# Designing an antibody Fv against a 4-oxalocrotonate tautomerase-like protein

A tyrosine stands out as the only aromatic side chain in this site on a bacterial 4-oxalocrotonate tautomerase-like domain-containing protein. It sits on a helix that mixes acidic and hydrophobic residues, followed by a short stretch carrying an aspartate, a lysine and a serine.

Target sequence: MPHISIKHFPKALTQEQKNYLSEMITITIQDVFQCDKSVISIATEAIEQSDWGILVYEPEIEKKQKNLVKKPNY

Starting Fv: VH: QVQLVQSGAEVKKPGASVKVSCKASGYDFNYYKMVWVRQAPGQGLEWMGDLYPNIGLIFYSENFKGRVTMTRDTSTSTVYMELSSLRSEDTAVYYCARGDLASHGIDHWGQGTLVTVSS VL: DIQMTQSPSSLSASVGDRVTITCQASQDIFNELSWYQQKPGKAPKLLIYYADDLADGVPSRFSGSGSGQDYTLTISSLQPEDFATYYCLQGDTRQMTFGQGTKLEIK

Modelled complex:
Amino acid sequence: MPHISIKHFPKALTQEQKNYLSEMITITIQDVFQCDKSVISIATEAIEQSDWGILVYEPEIEKKQKNLVKKPNY
Amino acid sequence: QVQLVQSGAEVKKPGASVKVSCKASGYDFNYYKMVWVRQAPGQGLEWMGDLYPNIGLIFYSENFKGRVTMTRDTSTSTVYMELSSLRSEDTAVYYCARGDLASHGIDHWGQGTLVTVSS
Amino acid sequence: DIQMTQSPSSLSASVGDRVTITCQASQDIFNELSWYQQKPGKAPKLLIYYADDLADGVPSRFSGSGSGQDYTLTISSLQPEDFATYYCLQGDTRQMTFGQGTKLEIK
Repeated sequence: MPHISIKHFPKALTQEQKNYLSEMITITIQDVFQCDKSVISIATEAIEQSDWGILVYEPEIEKKQKNLVKKPNY
Repeated sequence: QVQLVQSGAEVKKPGASVKVSCKASGYDFNYYKMVWVRQAPGQGLEWMGDLYPNIGLIFYSENFKGRVTMTRDTSTSTVYMELSSLRSEDTAVYYCARGDLASHGIDHWGQGTLVTVSS
Repeated sequence: DIQMTQSPSSLSASVGDRVTITCQASQDIFNELSWYQQKPGKAPKLLIYYADDLADGVPSRFSGSGSGQDYTLTISSLQPEDFATYYCLQGDTRQMTFGQGTKLEIK
């Protein structure tokens, strides 16, 4: 039951962009987790740049570094 | 308006190769997959493979693995399908078609390219 | 790989009839099922996607239903232009699979 949460700075995404994002992530998750696409959920959430430190960086990047599969250069 | 225009009919001998082109227009080439499907005379539809043009990801039908090569040129919005080591059983109409990435419906089809393999 | 079995392989019907064509998948395909109509000498045309969603420009006499392994295409009142071959396609797995087709002929 993989759930992918994508937090990002505000960006207007077209439906075609959302479809592409969903398709490419689903293909990868299916391959790695060996699960059916029906159990995969993907959500996006826009986070204002001024809130990034408190809502994302501190709780998910800084404090959970051992959980990061890929680390940022900041 | 979405259009998929394929190259013209081909006549080949057994053992040769054929390369069919498919030029897309009227939509963003990078946000849909391209599907290749063939149909032998009097027979049903047979899926050959999917190509994702943006990153060049391809899934080949296991029935054709090793004989089919799919490529794309994003600058001309064109995909190519090459089938090698042709046999008489490869005589068919070859279609390129556009696949929607949400529904996976194949919503637009090229006109088809007849490939005839005979000695 | 997923096998798609269409039934019947062929049928004859009259204008105005209600027609039902079925596809059975060898495993659950989670509504990743589409239906296509093909007339002789022409490319297939998408009718239904995601099991029950009607494609643009397709007459409302066409409908799709089903879930899991069993899916149905229904034509509520057959018209002369509906005589064609019909295919289902599963898109759940990387190895997409067409059904063998159902030829619909005028009686």

All structures and binding outcomes here come from computation, and none has been measured. Numbering is sequential along each chain, without an antibody numbering scheme. Binder residues are marked heavy or light, and the rest belong to the target.

In the starting model, the heavy chain covers the helix from E16 to I27, including that tyrosine, Y20, while the light chain meets D31, D36, K37 and S38. Each design is built on the current lead and compared with it, beginning with the starting Fv.

## 1. Heavy Y31L, Y52S and A102Y

Heavy Y31L, Y52S and A102Y together are predicted to impair binding severely. The variant has no reliable modelled pose, so we can only reason from the old contacts.

Heavy Y31 in CDR-H1 lies against E16, Q17 and Y20. Heavy Y52 in CDR-H2 hydrogen-bonds to E23 and covers E23, M24 and I27, a span serine is too short to match. Heavy A102 in CDR-H3 only grazes N19, and a tyrosine there may be crowded. Any of these could contribute, and none is kept.

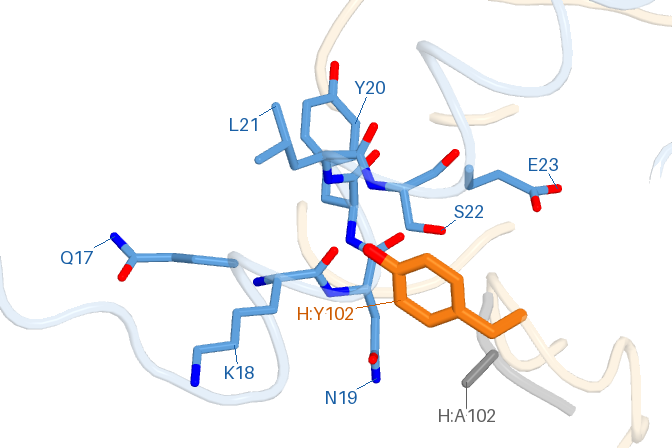
Heavy A102Y, laid onto the earlier design's pose, near target N19, Y20 and E23, with the old side chain gray, the new one orange and target residues blue. Only one of the repeated predictions is pictured each time, with dashes for its possible hydrogen bonds; the text follows the consensus of the predictions, so the two can differ.

## 2. Heavy N54R

With heavy N54R, predicted binding is improved. The original CDR-H2 asparagine both touches Y20 and hydrogen-bonds to it, while arginine keeps only the packing. Elsewhere, light R94 loses its salt bridge to D31.

The contacts alone do not explain the gain. Arginine's long chain and flat guanidinium group generally suit aromatic rings, and positive charge may help near an acidic helix, but both ideas are inferences. This design becomes the current lead.

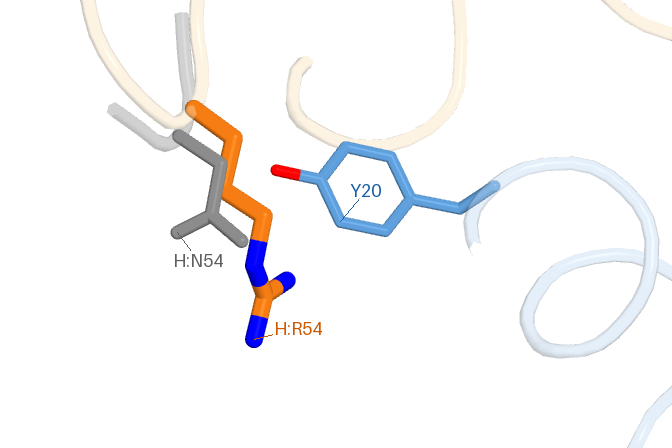
Heavy N54R beside target Y20.

## 3. Heavy Y52R, heavy L101R and light G91L

The design carrying heavy Y52R, heavy L101R and light G91L underperforms in silico by a wide margin. No dependable pose emerges.

Arginines near E23 look attractive on charge, but they replace the heavy Y52 ring and heavy L101, which fits against N19, Y20 and E23 from CDR-H3. Light G91 in CDR-L3 hydrogen-bonds to K37 through its backbone, and adding a side chain could distort that loop. The causes cannot be separated, and the current lead stands.

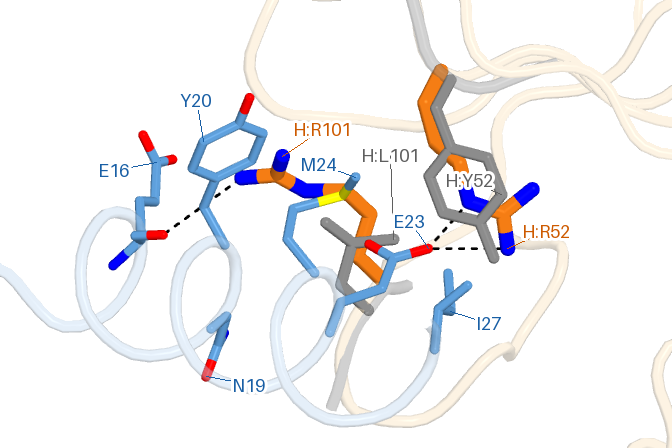
Heavy Y52R and L101R with target N19, Y20, E23, M24 and I27.

## 4. Heavy I55N, light D92Y and light M96L

Combining heavy I55N with light D92Y and M96L is predicted to improve binding. The visible difference is at light 92 in CDR-L3, where aspartate sits close to the like-charged D36. Tyrosine removes that pairing, hydrogen-bonds to D36 and rests against D36 and K37. It also hydrogen-bonds to the S38 backbone, and to K37 through its own backbone.

Nearby, light R94 gains a salt bridge to E23. Heavy H104 loses its hydrogen bond to K37, and light F30 and E32 lose their packing with D36 and K37, respectively.

Heavy 55 only skims Y20 and M24 in either form, and light 96 makes no stable contact. The tyrosine is therefore the likeliest contributor, though it is not tested alone. All three changes enter the current lead.

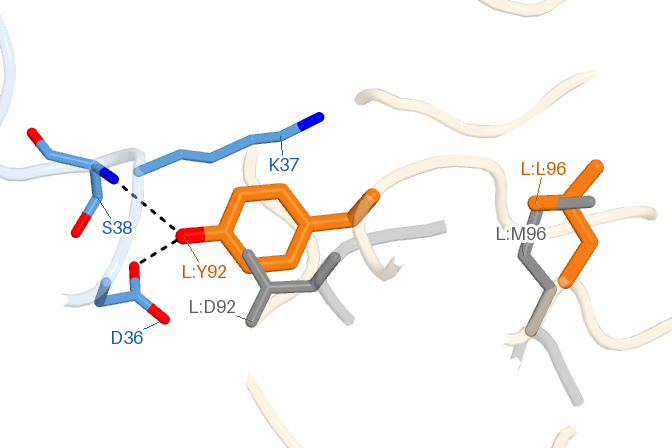
Light D92Y and M96L with target D36, K37 and S38.

## 5. Heavy Y52N

Predicted binding is sharply reduced by heavy Y52N. Asparagine just brushes Y20 and M24, losing the tyrosine's hydrogen bond to E23 and its packing across E23, M24 and I27. Light R94 also lets go of E23 and Q30.

Other contacts appear: heavy N55 hydrogen-bonds to Y20, heavy L57 meets M24 and heavy A102 meets N19. They do not compensate. This single change isolates the importance of heavy Y52, probably because it offers both a broad hydrophobic face and a hydroxyl that reaches the acid. The tyrosine stays.

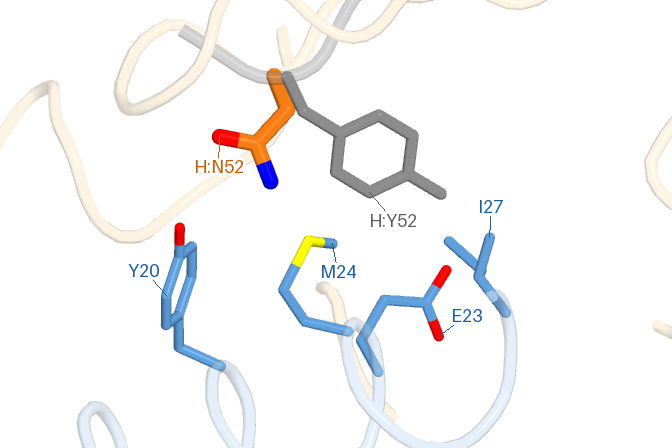
Heavy Y52N with target Y20, E23, M24 and I27.

## 6. Heavy G56D, heavy S103T and light D53N

Heavy G56D, heavy S103T and light D53N leave predicted binding essentially unchanged. These positions, in CDR-H2, CDR-H3 and CDR-L2, have no lasting contact with the target before or after, which probably explains the tolerance. Heavy H104 picks up packing with E23 without a clear benefit, and the changes are not carried forward.

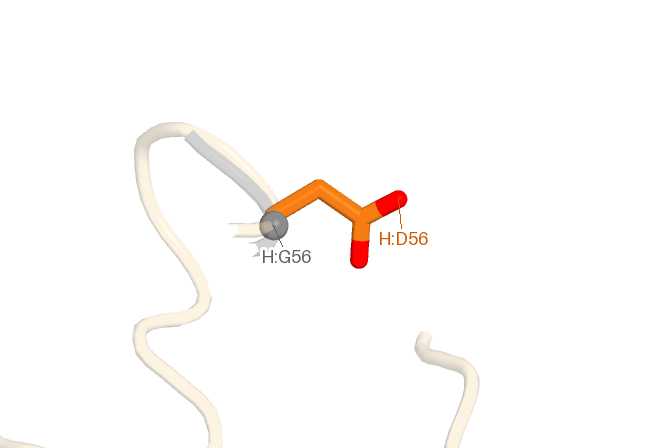
Heavy G56D, with no target residue close enough to be drawn.

## 7. Light F30H

Light F30H performs about as well in silico as the current lead. Both rings sit against S38 from CDR-L1. A contact with a small polar residue apparently does not need phenylalanine's extra hydrophobicity. With nothing gained, light F30 remains.

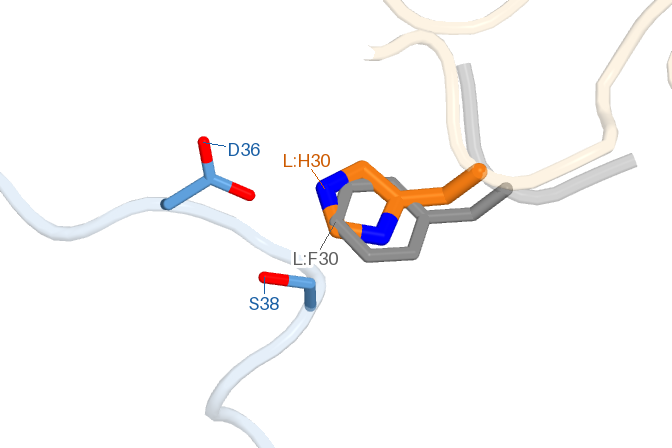
Light F30H near target D36 and S38.

## 8. Heavy R54G, heavy A102D and light Y92P

Heavy R54G, heavy A102D and light Y92P are together predicted to impair binding. Glycine at heavy 54 retains little contact with Y20, and aspartate at heavy 102 stays at the fringe of N19.

Proline at light 92 has neither a hydroxyl nor a backbone NH. The contacts with D36, K37 and S38 disappear, leaving a faint touch on Q30, although light F30 and E32 regain their packing. The result fits useful roles for heavy R54 and light Y92 without apportioning the loss, and the current lead keeps both.

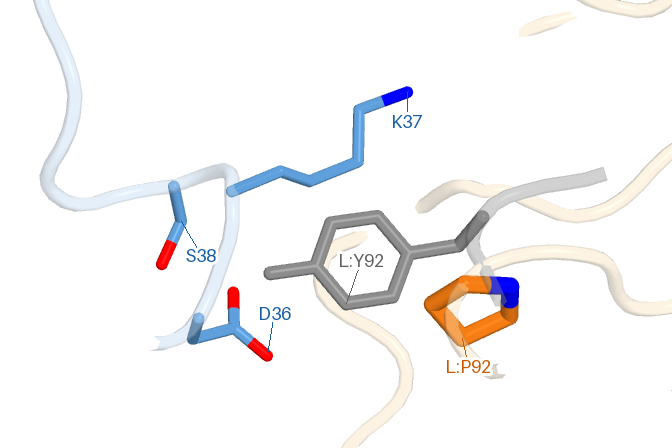
Light Y92P with target D36, K37 and S38.

## 9. Light Q95R

For light Q95R, predicted binding is about the same. Although this position is in CDR-L3, neither side chain engages the target consistently. Extra positive charge seems to offer little without a partner, so the glutamine stays.

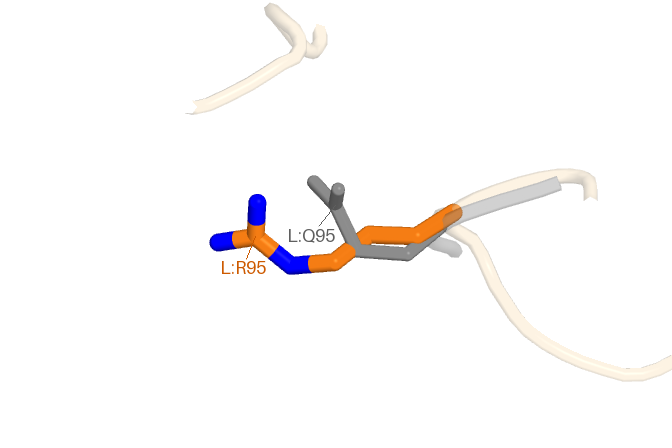
Light Q95R, with no target residue near enough to show.

## 10. Heavy N55V, light E32K and light R94N

The combination of heavy N55V, light E32K and light R94N underperforms in silico. Heavy 55 remains marginal to Y20 and M24. Reversing the charge at light 32 in CDR-L1 removes the salt bridge to K37, and the new lysine finds no partner.

Light R94 bridges to E23, lies against I27 and hydrogen-bonds to Q30, though it also sits near the like-charged K37. The shorter asparagine only grazes K37. Either light-chain change could account for the decline, and the design is set aside.

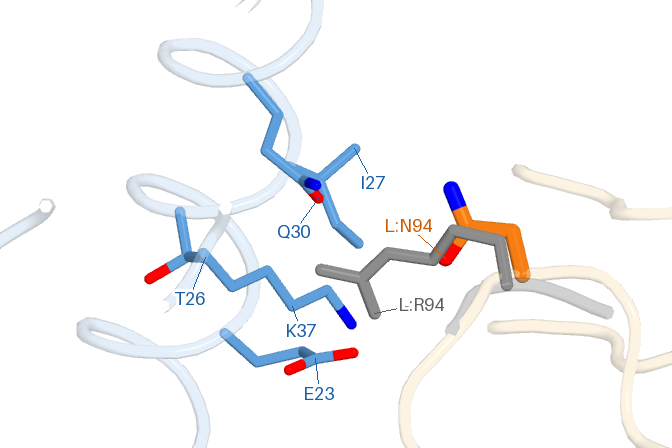
Light R94N with target E23, I27, Q30 and K37.

## 11. Heavy Y31N, Y32I and F59N

Predicted binding is reduced with heavy Y31N, Y32I and F59N. Heavy N31 still meets E16 and Q17 but no longer reaches Y20. Heavy I32 touches E16 but cannot supply the tyrosine's hydrogen bond. In CDR-H2, heavy N59 loses the phenylalanine's contact with I27.

Heavy L57 also shifts from I27 to M24 and light R94 releases E23 and Q30, while heavy N55 gains a hydrogen bond to Y20. The rings probably help as a group by covering the length of the helix, and all three are retained.

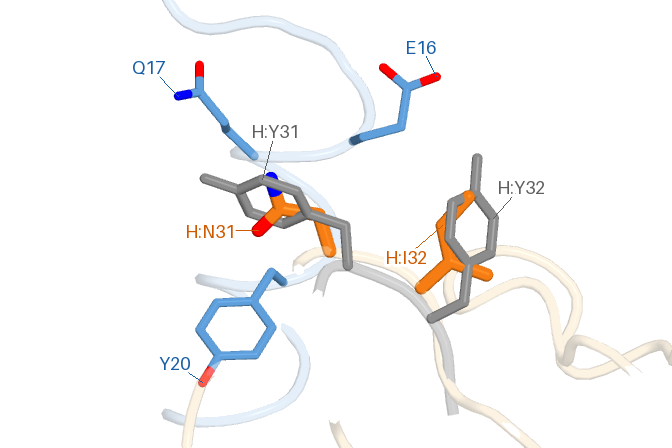
Heavy Y31N and Y32I with target E16, Q17 and Y20.

## 12. Light T93S

Light T93S makes no appreciable difference to predicted binding. The position lies between two interface residues in CDR-L3 but has no persistent target contact itself, so losing a methyl group appears harmless. The current lead is unaltered.

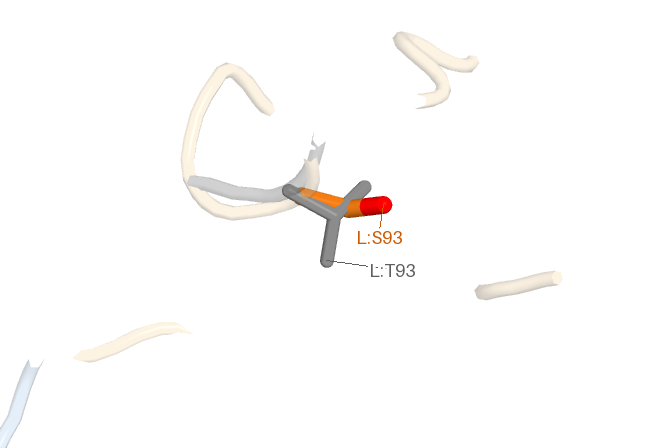
Light T93S, with no target residue within drawing range.

## 13. Heavy Y52Q, heavy L101W and light F30V

Heavy Y52Q, heavy L101W and light F30V are predicted to impair binding greatly. The model cannot settle on a trustworthy pose.

Glutamine can hydrogen-bond but lacks the ring that covers M24 and I27. Tryptophan may be too bulky for the leucine's place against N19, Y20 and E23, and valine may fall short of S38. Given design 5, losing heavy Y52 could be enough, so this says little about the other two positions. Nothing is adopted.

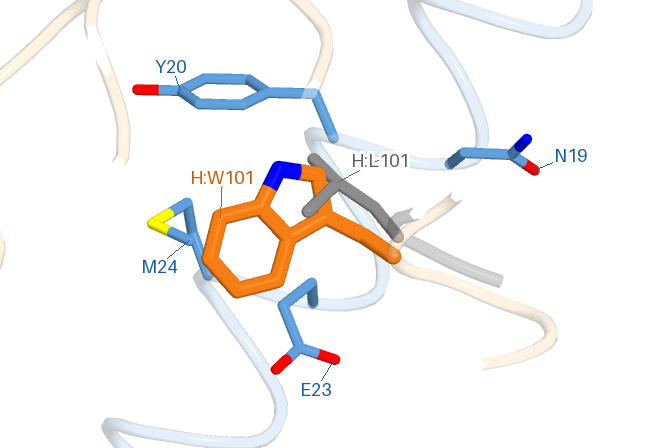
Heavy L101W with target N19, Y20, E23 and M24.

## 14. Light R94M

With light R94M, predicted binding is effectively unchanged. Methionine keeps the contact with I27 but gives up the E23 salt bridge and Q30 hydrogen bond. It also removes the positive charge near K37, and heavy H104 gains packing with E23.

These effects may cancel, or reaching I27 may be what matters most. Either way, the salt bridge looks dispensable, which points toward the lost I27 contact or light E32K as the problem in design 10. The current lead keeps its arginine.

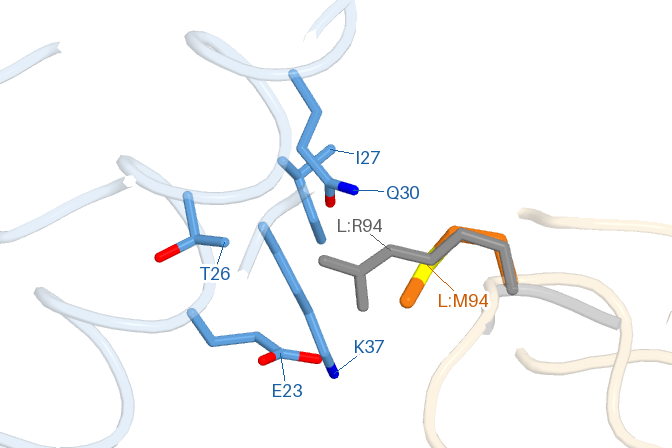
Light R94M with target E23, I27, Q30 and K37.

## 15. Heavy N30W, L57M and A102T

The design with heavy N30W, L57M and A102T underperforms heavily in silico. The changed residues themselves show little wrong: heavy 30 in CDR-H1 still only skims Y20, heavy M57 keeps the I27 contact, and heavy T102 now rests against N19.

The losses are in neighbouring CDR-H3 residues, as heavy L101 leaves N19 and heavy H104 loses its hydrogen bond to E23. The branched threonine may displace the loop, but it is not isolated, and the contacts do not fully explain so large a drop. These changes are discarded.

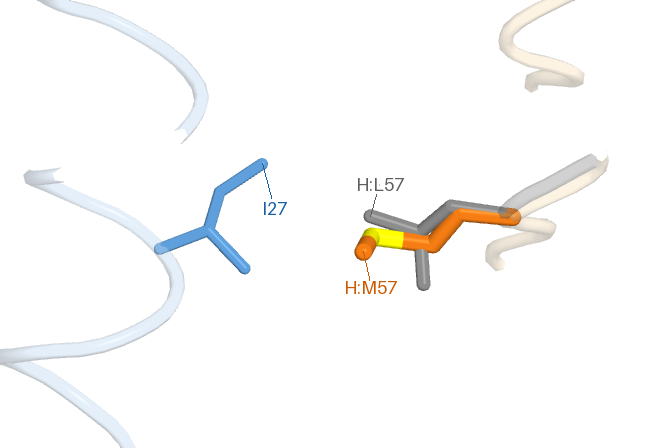
Heavy L57M beside target I27.

## What the predictions favor

The best design overall is design 4, carrying heavy N54R and I55N with light D92Y and M96L. Its predicted binding is greatly improved over the starting Fv, and its modelled interface is of moderate confidence.

Final Fv: VH: QVQLVQSGAEVKKPGASVKVSCKASGYDFNYYKMVWVRQAPGQGLEWMGDLYPRNGLIFYSENFKGRVTMTRDTSTSTVYMELSSLRSEDTAVYYCARGDLASHGIDHWGQGTLVTVSS VL: DIQMTQSPSSLSASVGDRVTITCQASQDIFNELSWYQQKPGKAPKLLIYYADDLADGVPSRFSGSGSGQDYTLTISSLQPEDFATYYCLQGYTRQLTFGQGTKLEIK

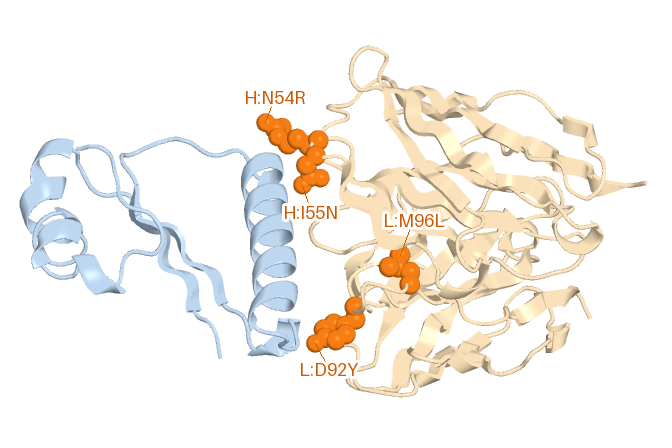
The whole final complex, with the target pale blue, the binder pale orange and side chains that differ from the start as orange spheres.

Along the helix, the predictions favor aromatic and hydrophobic coverage with well-placed hydrogen-bonding groups. The clearest case is tyrosine at heavy 52, spanning E23, M24 and I27, with arginine at heavy 54 also preferred over asparagine against Y20. Evidence from combined changes supports keeping tyrosines at heavy 31 and 32 near E16, hydrophobic heavy L57 and F59 over I27, and the CDR-H3 arrangement of heavy L101, a small heavy 102 and heavy H104.

Around D36 to S38, the models favor tyrosine at light 92 and an acid at light 32 facing K37, though neither is tested alone. Light 94 accepts arginine or methionine, both long enough to reach I27, and light 30 accepts phenylalanine or histidine.

The predictions argue against replacing heavy Y52, stripping rings from the helix face, or putting like charges opposite D36 and K37. Changes confined to positions with no target contact bring no computed gain.